# Mutating a nanobody against a DUF5640 domain-containing protein

The target was a DUF5640 domain-containing protein from Paenibacillaceae, possibly a single domain of it: MSKLRALFMFIGILFAISGCTQKNEDLIIGNWVGDQASQKFGVIEELSQYNYLEITNTEVIIKNFVYLMQDNKMVMEFSDGEKQMKYELINKNHITINNKRYTIDLKKNEMTIKNENVELHYKKEGK

The starting binder was this nanobody, numbered sequentially along its chain: EVQLQASGGGLVQPGGSLRLSCAASGITDDDYFLSWYRQAPGKQREVVATILSDGTTFYQDSVEGRFTISRDMAKNTVYLQMNSLKPEDTAVYFCNAENYLNREDEYWGQGTQVTVSS

Structure prediction before any mutation:
């Protein structure tokens, strides 16, 4: 009886912790469009060389696109050479991406990722 | 609520110029493509020019070098300067706003007639 209650209470604690972490990870999950002002090429910070992020539960896929006028509308054309990186939300203000530490400001539709070298601004694509 | 009102159409001779204006109200951020479209009788509506929030422009091949799209952020107005007009430019011209982060968020203005004839 006590072991089963302890297990149930342990499961309840994990669910509550998972709920708080899951809310932040739910906000970050999606497709993010970087602005032109934050993009930098030819620098050590690899993340800053890309203008599009696909974020899932466990990884970030970094991509580059350009807009094209195609078939009577604007479309995104992605270039070859996407990369996959692991990430971890440490807390509400810190993230690691590819084992590098960044400060993050994560909102519903906006995200800023920065360190001493870069400040990257993203807006979330809607569905 | 986004509302678009196009104006500035008219009758001009070949080689002439017109400037179209599109007053945009209700656009509160810079997440929109702003475009001019045109539709000639019996033809599909086609995109003529698009301007992005960062000032980047795109043009249909048949108008590039003759037409210029621009935006006045203070007046919340998009323009189409049409130079070296040809009879084939005769159409109803429409302005359009499309949210590039949410493509279902799209708005059309009423059209303005451009007629190019001798």
């Amino acid at each position: 009886m006590s072991k089963l209650r302890a297990l149930f209470m342990f499961i309840g604690i994990l669910f509550a912790i998972s709920g708080c972490t899951q809310k932040n990870e739910d906000l970050i999950i999606g497709n993010w469009v970087g602005d032109q002002a934050s993009q930098k090429f030819g620098v050590i910070e690899e993340l800053s060389q890309y203008n599009y992020l696909e974020i899932t539960n466990t990884e970030v896929i970094i991509k580059n696109f350009v807009y094209l006028m195609q078939d009577n509308k604007m479309v995104m054309e992605f270039s070859d050479g996407e990369k996959q990186m692991k990430y971890e939300l440490i807390n509400k203000n810190h993230i690691t991406i590819n084992n590098k530490r960044y400060t993050i400001d994560l909102k519903k539709n906006e995200m800023t990722i920065k360190n001493e070298n870069v400040e990257l601004h993203y807006k979330k694509e809607g569905k | 609520e986004v509302q678009l009102q196009a104006s500035g159409g008219g009758l001009v001779q070949p080689g002439g110029s017109l400037r179209l204006s599109c007053a945009a109200s209700g656009i509160t951020d810079d997440d929109y493509f702003l475009s001019w479209y045109r539709q000639a009788p019996g033809k599909q509506r086609e995109v003529v020019a698009t301007i992005l929030s960062d000032g980047t422009t795109f043009y249909q091949d048949s108008v590039e070098g003759r037409f210029t799209i621009s935006r006045d952020m203070a007046k919340n107005t998009v323009y189409l300067q049409m130079n070296s007009l040809k009879p084939e430019d005769t159409a109803v011209y429409f302005c359009n706003a499309e949210n590039y982060l949410n493509r279902e968020d799209e708005y059309w203005g009423q059209g303005t007639q451009v007629t190019v004839s001798s």

All structures and binding outcomes described here were predicted by computer, and none was measured.

Round 1. Isoleucine in place of Leu52 and glycine in place of Tyr59, both in the binder's CDR2, were together disfavored by the calculation relative to the starting design, which served as the first reference. Leu52 had only grazed the target's Tyr67, whereas Ile52 packed against it. Position 59 stayed at the edge of the target's Met69 with either residue. The contacts therefore did not explain the loss. Glycine may have loosened the binder's backbone, or the branching of isoleucine may have fitted poorly, but the two effects could not be separated. Neither mutation was kept.

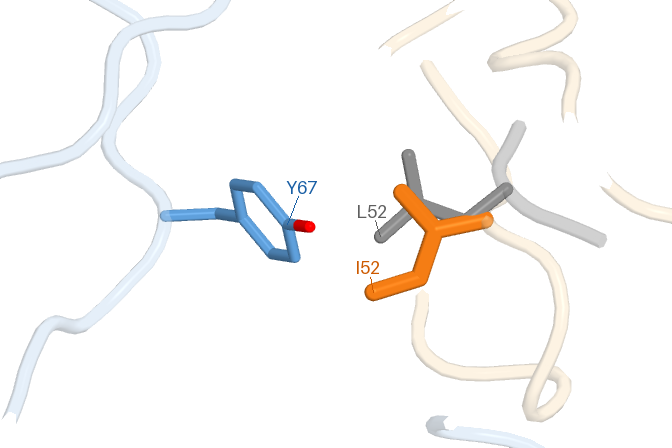
Isoleucine in place of Leu52 near the target's Tyr67, with the old side chain in gray, the new one in orange and target residues in blue. These views use one predicted model apiece and draw its polar contacts as dashes; some don't hold up in repeat predictions, and the text doesn't count them.

Round 2. Asparagine in place of Asp54 in CDR2, combined with serine in place of Arg103 in CDR3, was predicted to destabilize the complex. Position 54 brushed the target's Gln36 both before and after. Arg103 had played a mixed role, donating a hydrogen bond to the backbone of the target's Met74 while holding its positive charge near that of the target's Lys73. The short serine made no lasting contact. Losing the hydrogen bond may have cost more than relieving the repulsion gained, although Asn54 could also have contributed. The reference was unchanged.

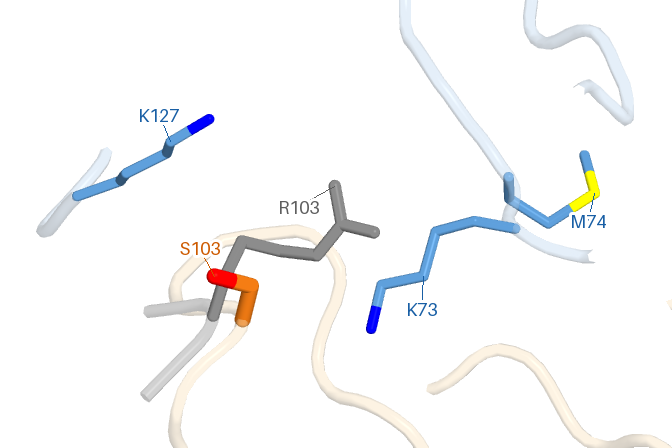
Serine in place of Arg103, shown with the target's Lys73, Met74 and Lys127.

Round 3. With aspartate in place of Glu104 in CDR3, predicted stability stayed about the same. Neither residue was in regular contact with the target. The mutation preserved the negative charge and shortened the side chain by one methylene group, a small change at a position with no partner to lose. Glu104 was retained.

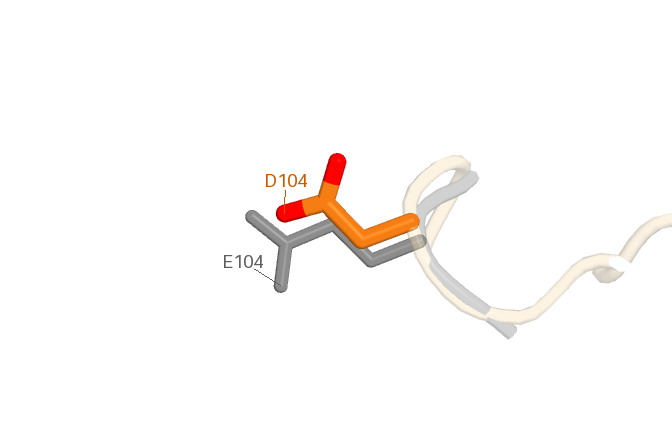
Aspartate in place of Glu104, with no target residue near enough to be drawn.

Round 4. Leucine in place of Glu98, also in CDR3, was disfavored by the calculation. Position 98 had no persistent contact with the target in either form, but elsewhere in the loop the binder's Arg103 lost its hydrogen bond to the backbone of the target's Met74. One reading was that Glu98 helped hold the loop, or the arginine itself, in position. A residue can influence an interface without touching the other protein. The starting design remained the reference.

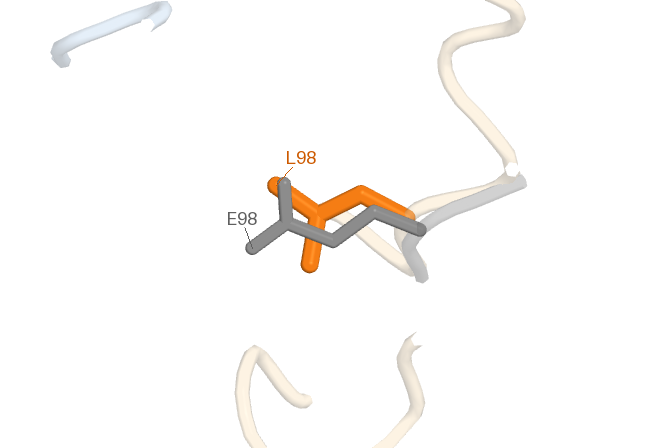
Leucine in place of Glu98, with no target residue close enough to appear.

Round 5. Leucine in place of Phe58 in CDR2 was neither favored nor disfavored to any clear degree. The phenylalanine ring had lain against the target's Tyr67, Met69 and Met74, and the smaller leucine kept Tyr67 and Met74 but let go of Met69. Meanwhile, in the binder's framework, Glu46 came to rest on the target's Asn72, and Val47 formed a backbone-to-backbone hydrogen bond with that same residue. These gains may have offset the lost packing. The mutation was not carried forward.

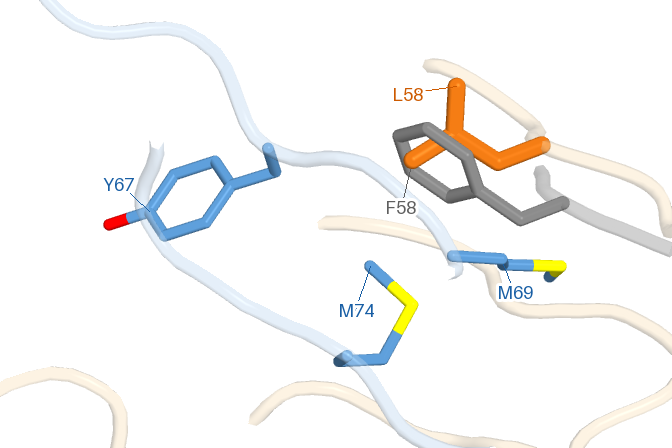
Leucine in place of Phe58, shown with the target's Tyr67, Met69 and Met74.

Round 6. Glutamate in place of Asp54, together with glutamate in place of Arg103, was predicted to destabilize the complex severely. The variant could not be placed on the target reliably, so its contacts could not be read. A negative charge at 103 might have seemed a good match for the target's Lys73. However, a glutamate side chain normally cannot donate a hydrogen bond as Arg103 had to the target's Met74, and it added another acid to a loop that already carried several. This was a plausible cause, though the mutation at 54 was not ruled out. Both were dropped.

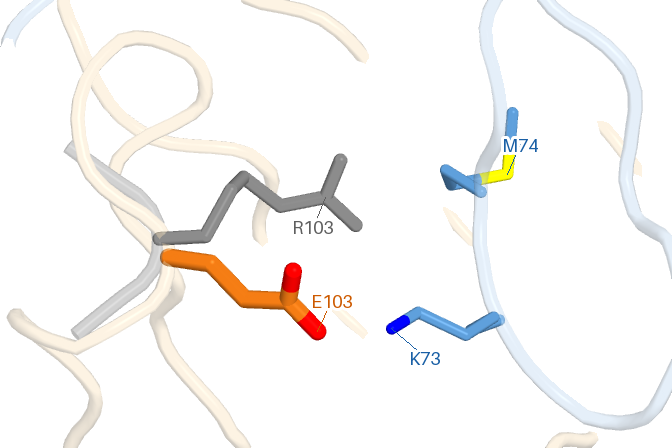
Glutamate in place of Arg103, with the variant laid onto the earlier design's pose beside the target's Lys73 and Met74.

Round 7. Lysine in place of Phe33 in CDR1 was strongly disfavored by the calculation. Phe33 had packed against the target's Tyr67 and Met74, and with lysine there no dependable binding arrangement emerged. An aromatic ring offers a broad, rigid, nonpolar face to a tyrosine and a methionine, whereas lysine is flexible and ends in a charge that is costly to remove from water. As a single mutation, this pointed to Phe33 as an anchor of the modelled interface, and the phenylalanine stayed.

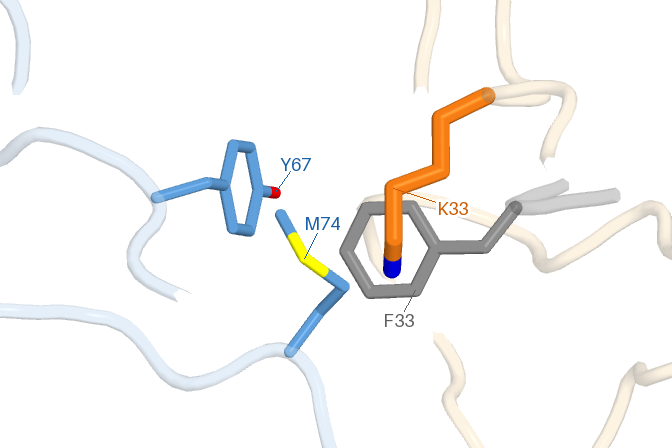
Lysine in place of Phe33, shown with the target's Tyr67 and Met74.

Round 8. Valine in place of Phe58 made little difference to predicted stability. Val58 held on to the target's Met69 and Met74 but did not reach Tyr67. As in round 5, the binder's Glu46 packed on the target's Asn72, and the binder's Val47 gained a backbone-to-backbone hydrogen bond to it. Position 58 thus seemed to accept nonpolar residues of different sizes, all of which kept contact with Met74. The reference kept its phenylalanine.

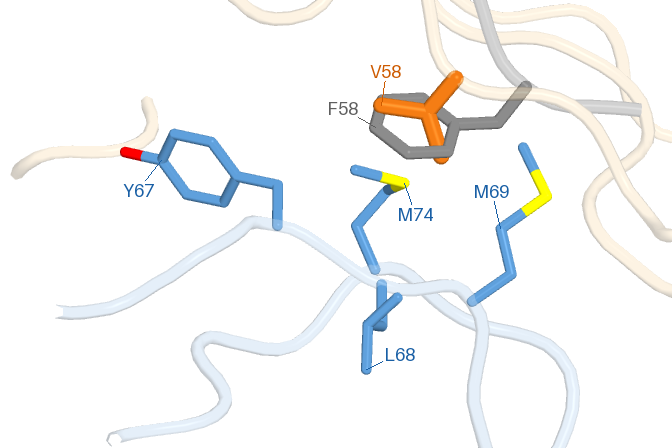
Valine in place of Phe58, shown with the target's Tyr67, Leu68, Met69 and Met74.

Round 9. For methionine in place of Leu101 in CDR3, the calculation predicted a much less stable complex. Leu101 had nestled against the target's Val33 and Lys123 while its backbone hydrogen-bonded to the backbone of the target's Gly126. The methionine variant gave no trustworthy pose. Both side chains are hydrophobic and similar in volume, so the site probably depended on leucine's compact, forked shape, which the longer and more flexible methionine lacks. Leu101 was retained.

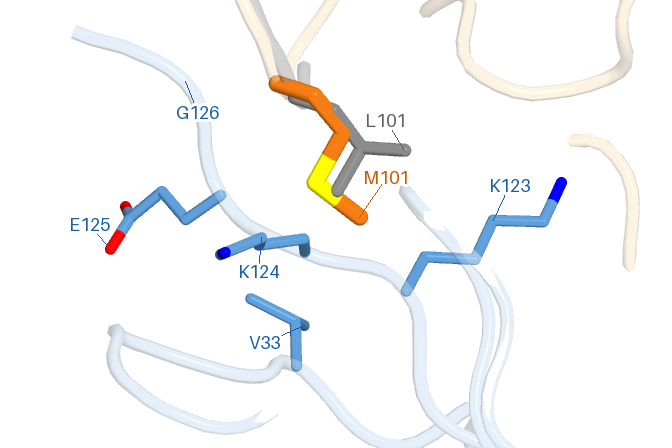
Methionine in place of Leu101, shown with the target's Val33 and Lys123 through Gly126.

Round 10. Glutamate in place of Asp31 in CDR1 left the predicted stability essentially unchanged. Asp31 had packed against the target's Lys123 and formed a salt bridge with it, while the longer Glu31 made only glancing contact. That the bridge could go at no clear cost suggested it contributed little, as is common for charge pairs exposed to water. Glutamate also kept a negative charge in the neighborhood, which may have been enough. Asp31 remained in the reference.

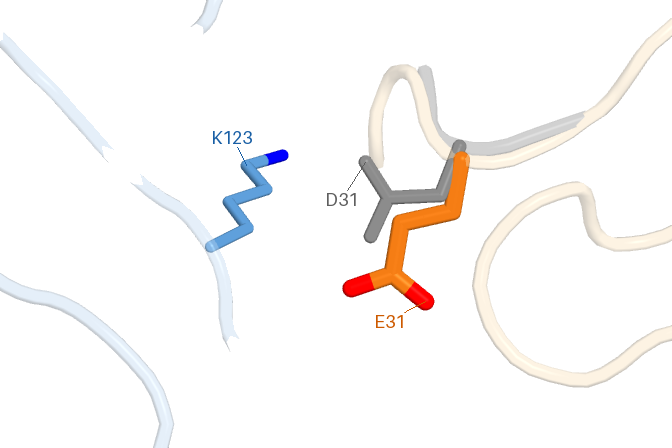
Glutamate in place of Asp31, shown with the target's Lys123.

Round 11. Leucine in place of Asp31 and isoleucine in place of Arg103 were, as a pair, heavily disfavored by the calculation. No reliable model of the complex was obtained. Leucine removed the negative charge facing the target's Lys123, which round 10 had preserved, and the isoleucine side chain could not supply a hydrogen bond to the backbone of the target's Met74. Either loss, or both together, could have been responsible. The reference was still the starting design.

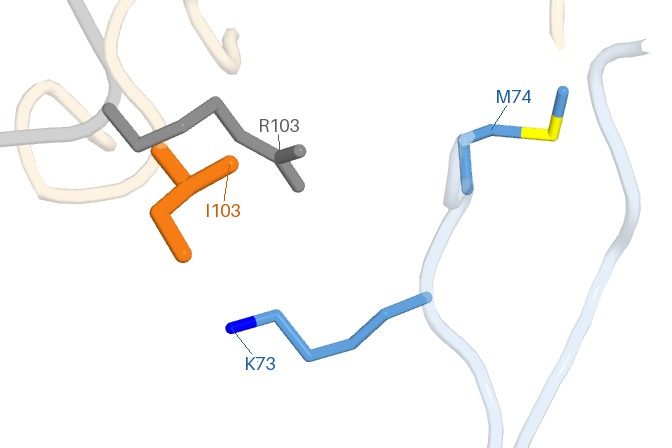
Isoleucine in place of Arg103, shown with the target's Lys73 and Met74.

Round 12. Aspartate in place of Tyr59, along with glycine in place of Arg103, was predicted to destabilize the complex greatly, and the binder's position on the target became uncertain. Tyr59 had made only marginal contact with the target's Met69, but aspartate exchanged its ring for a small, charged group. Glycine removed the side chain that had reached the target's Met74 and may have made CDR3 more mobile. Both variants that had lost Tyr59 had fared poorly, yet each carried a second mutation, so the tyrosine's own role remained open. Neither mutation was adopted.

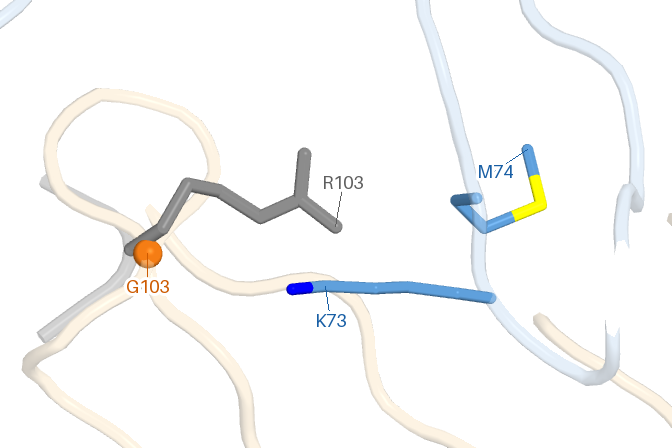
Glycine in place of Arg103, shown with the target's Lys73 and Met74.

Round 13. Methionine in place of Leu52 was favored by the calculation. Where leucine had just skimmed the target's Tyr67, methionine packed against it. Its unbranched chain can bend to follow an aromatic ring, and its polarizable sulfur interacts well with one, which could account for the gain. Ile52 had also reached Tyr67 in round 1, so either the manner of packing mattered or Gly59 had masked a benefit there. The Met52 design became the reference.

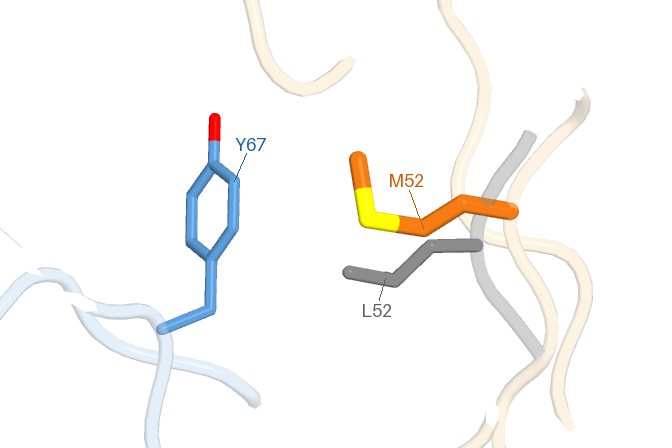
Methionine in place of Leu52, shown with the target's Tyr67.

Round 14. Leucine in place of Phe58, combined with tryptophan in place of Arg103, came out about level with the new reference in predicted stability. Trp103 traded the arginine's hydrogen bond for packing on the target's Tyr67, Met74 and Met76, while Leu58 again gave up the target's Met69. The binder's framework engaged the target's Asn72 through a hydrogen bond from Gln44, packing by Glu46 and a backbone-to-backbone hydrogen bond from Val47. On the other hand, the binder's Tyr100, which lay against Tyr67 in the reference, lost that contact. Gains and losses may have cancelled, and the Met52 design stayed the reference.

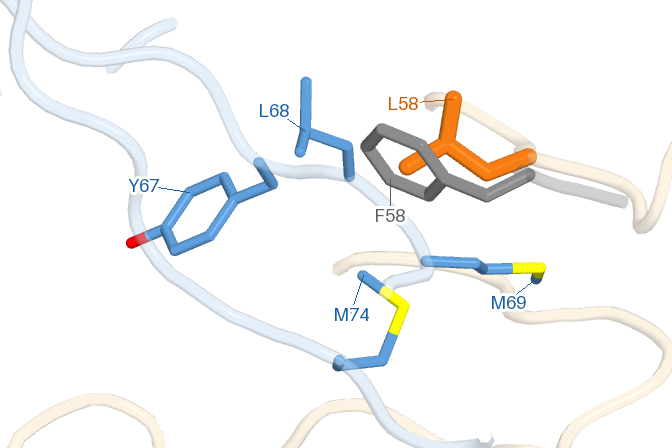
Leucine in place of Phe58, shown with the target's Tyr67, Leu68, Met69 and Met74.

Round 15. Leucine in place of Glu98, together with tryptophan in place of Arg103, was predicted to stabilize the complex. Trp103 spread across the target's Tyr67, Met74, Val75 and Met76, a largely nonpolar surface suited to a wide indole ring. The binder's Gln44, Glu46 and Val47 engaged the target's Asn72 as in round 14, and the binder's Tyr100 stayed on Tyr67, although its Leu101 lost contact with the target's Glu125. Leu98 itself made no lasting contact with the target. Its penalty in round 4 had coincided with the loss of the Arg103 hydrogen bond, which may no longer have mattered once tryptophan occupied that position. Neither mutation was tested alone on this reference, so the credit belonged to the pair. Both were carried forward with Met52 as the new reference.

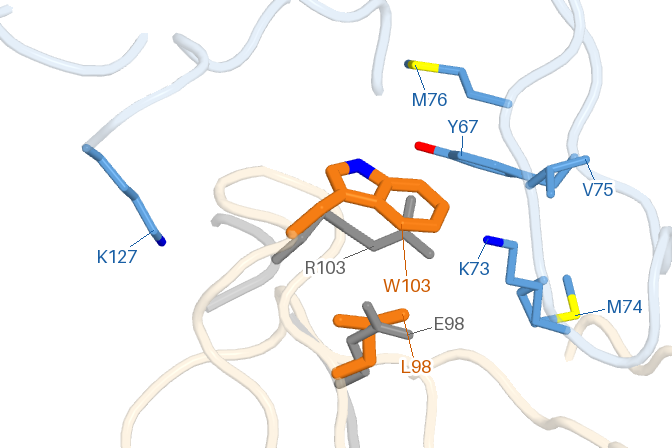
Tryptophan in place of Arg103 and leucine in place of Glu98, shown with the target's Tyr67, Lys73 through Met76, and Lys127.

Round 16. Glutamine in place of Leu101 was disfavored by a wide margin in the calculation. Gln101 kept the backbone hydrogen bond to the target's Gly126 and still lay against the target's Lys123, but it no longer packed on the target's Val33. A polar amide is a poor partner for valine's methyl groups. Taken with the methionine of round 9, this suggested that the site needed both the nonpolar character and the shape of leucine. The reference kept Leu101.

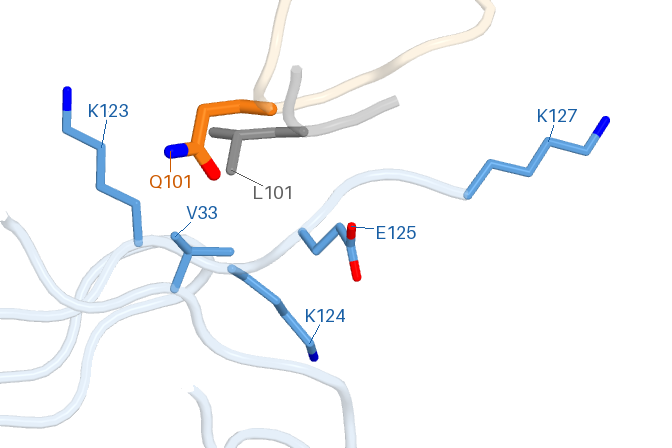
Glutamine in place of Leu101, shown with the target's Val33, Lys123, Lys124, Glu125 and Lys127.

Round 17. With glycine in place of Trp103, the predicted stability of the complex fell sharply. All of the packing from this position onto the target's Tyr67, Met74, Val75 and Met76 disappeared, and the binder's Val47 also lost its backbone-to-backbone hydrogen bond with the target's Asn72. This single mutation showed that the modelled complex depended heavily on the tryptophan, probably for the surface it covered and perhaps also for keeping the binder seated. Trp103 was retained.

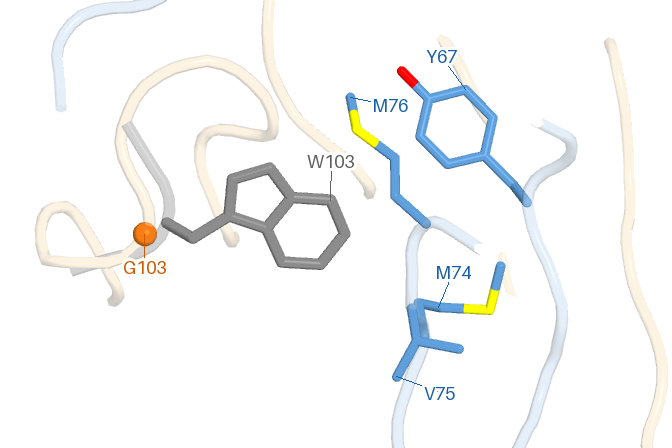
Glycine in place of Trp103, shown with the target's Tyr67, Met74, Val75 and Met76.

The best design overall was that of round 15, carrying Met52, Leu98 and Trp103. The calculation favored it strongly over the starting design and modelled its interface with confidence.

Its sequence was: EVQLQASGGGLVQPGGSLRLSCAASGITDDDYFLSWYRQAPGKQREVVATIMSDGTTFYQDSVEGRFTISRDMAKNTVYLQMNSLKPEDTAVYFCNALNYLNWEDEYWGQGTQVTVSS

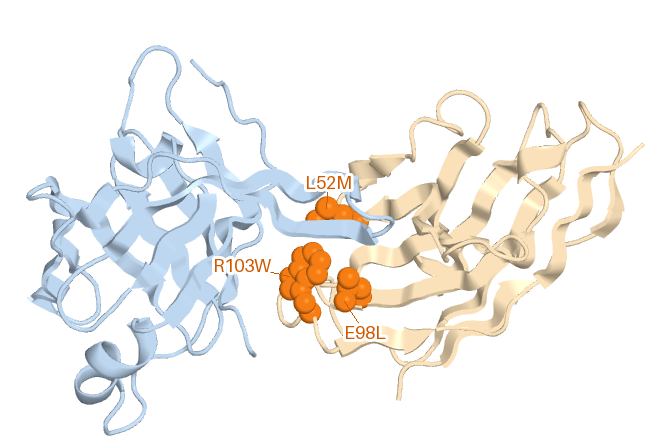
The whole final complex, with the target in pale blue, the binder in pale orange and the side chains that differ from the start as orange spheres.

Above all, the predictions favored a binder that covered the target's Tyr67 and Met74 with aromatic and other nonpolar side chains. The binder's Phe33 and Trp103 lay against both, with the tryptophan extending to the target's Val75 and Met76, and it was favored in combination with Leu98. On the binder's side, Met52 and Tyr100 added packing on Tyr67, and Thr50 on Met74. Position 58 was more forgiving, with phenylalanine, leucine and valine predicted to serve about equally.

At a second site, the predictions favored leucine at binder position 101, packed against the target's Val33 and Lys123 with its backbone bonded to Gly126. Either acidic residue was acceptable at binder position 31, near Lys123. The binder's framework residues Gln44, Glu46 and Val47 met the target's Asn72 in the final model, though they were never mutated and their contribution was untested.

The clearest things to avoid, according to the predictions, were lysine at binder position 33, methionine or glutamine at 101, and glycine at 103. Serine, glutamate and isoleucine at 103, and glycine or aspartate at 59, appeared only in disfavored pairs and so called for caution. Leucine at 98 was disfavored while Arg103 was present, so those two positions were best considered together.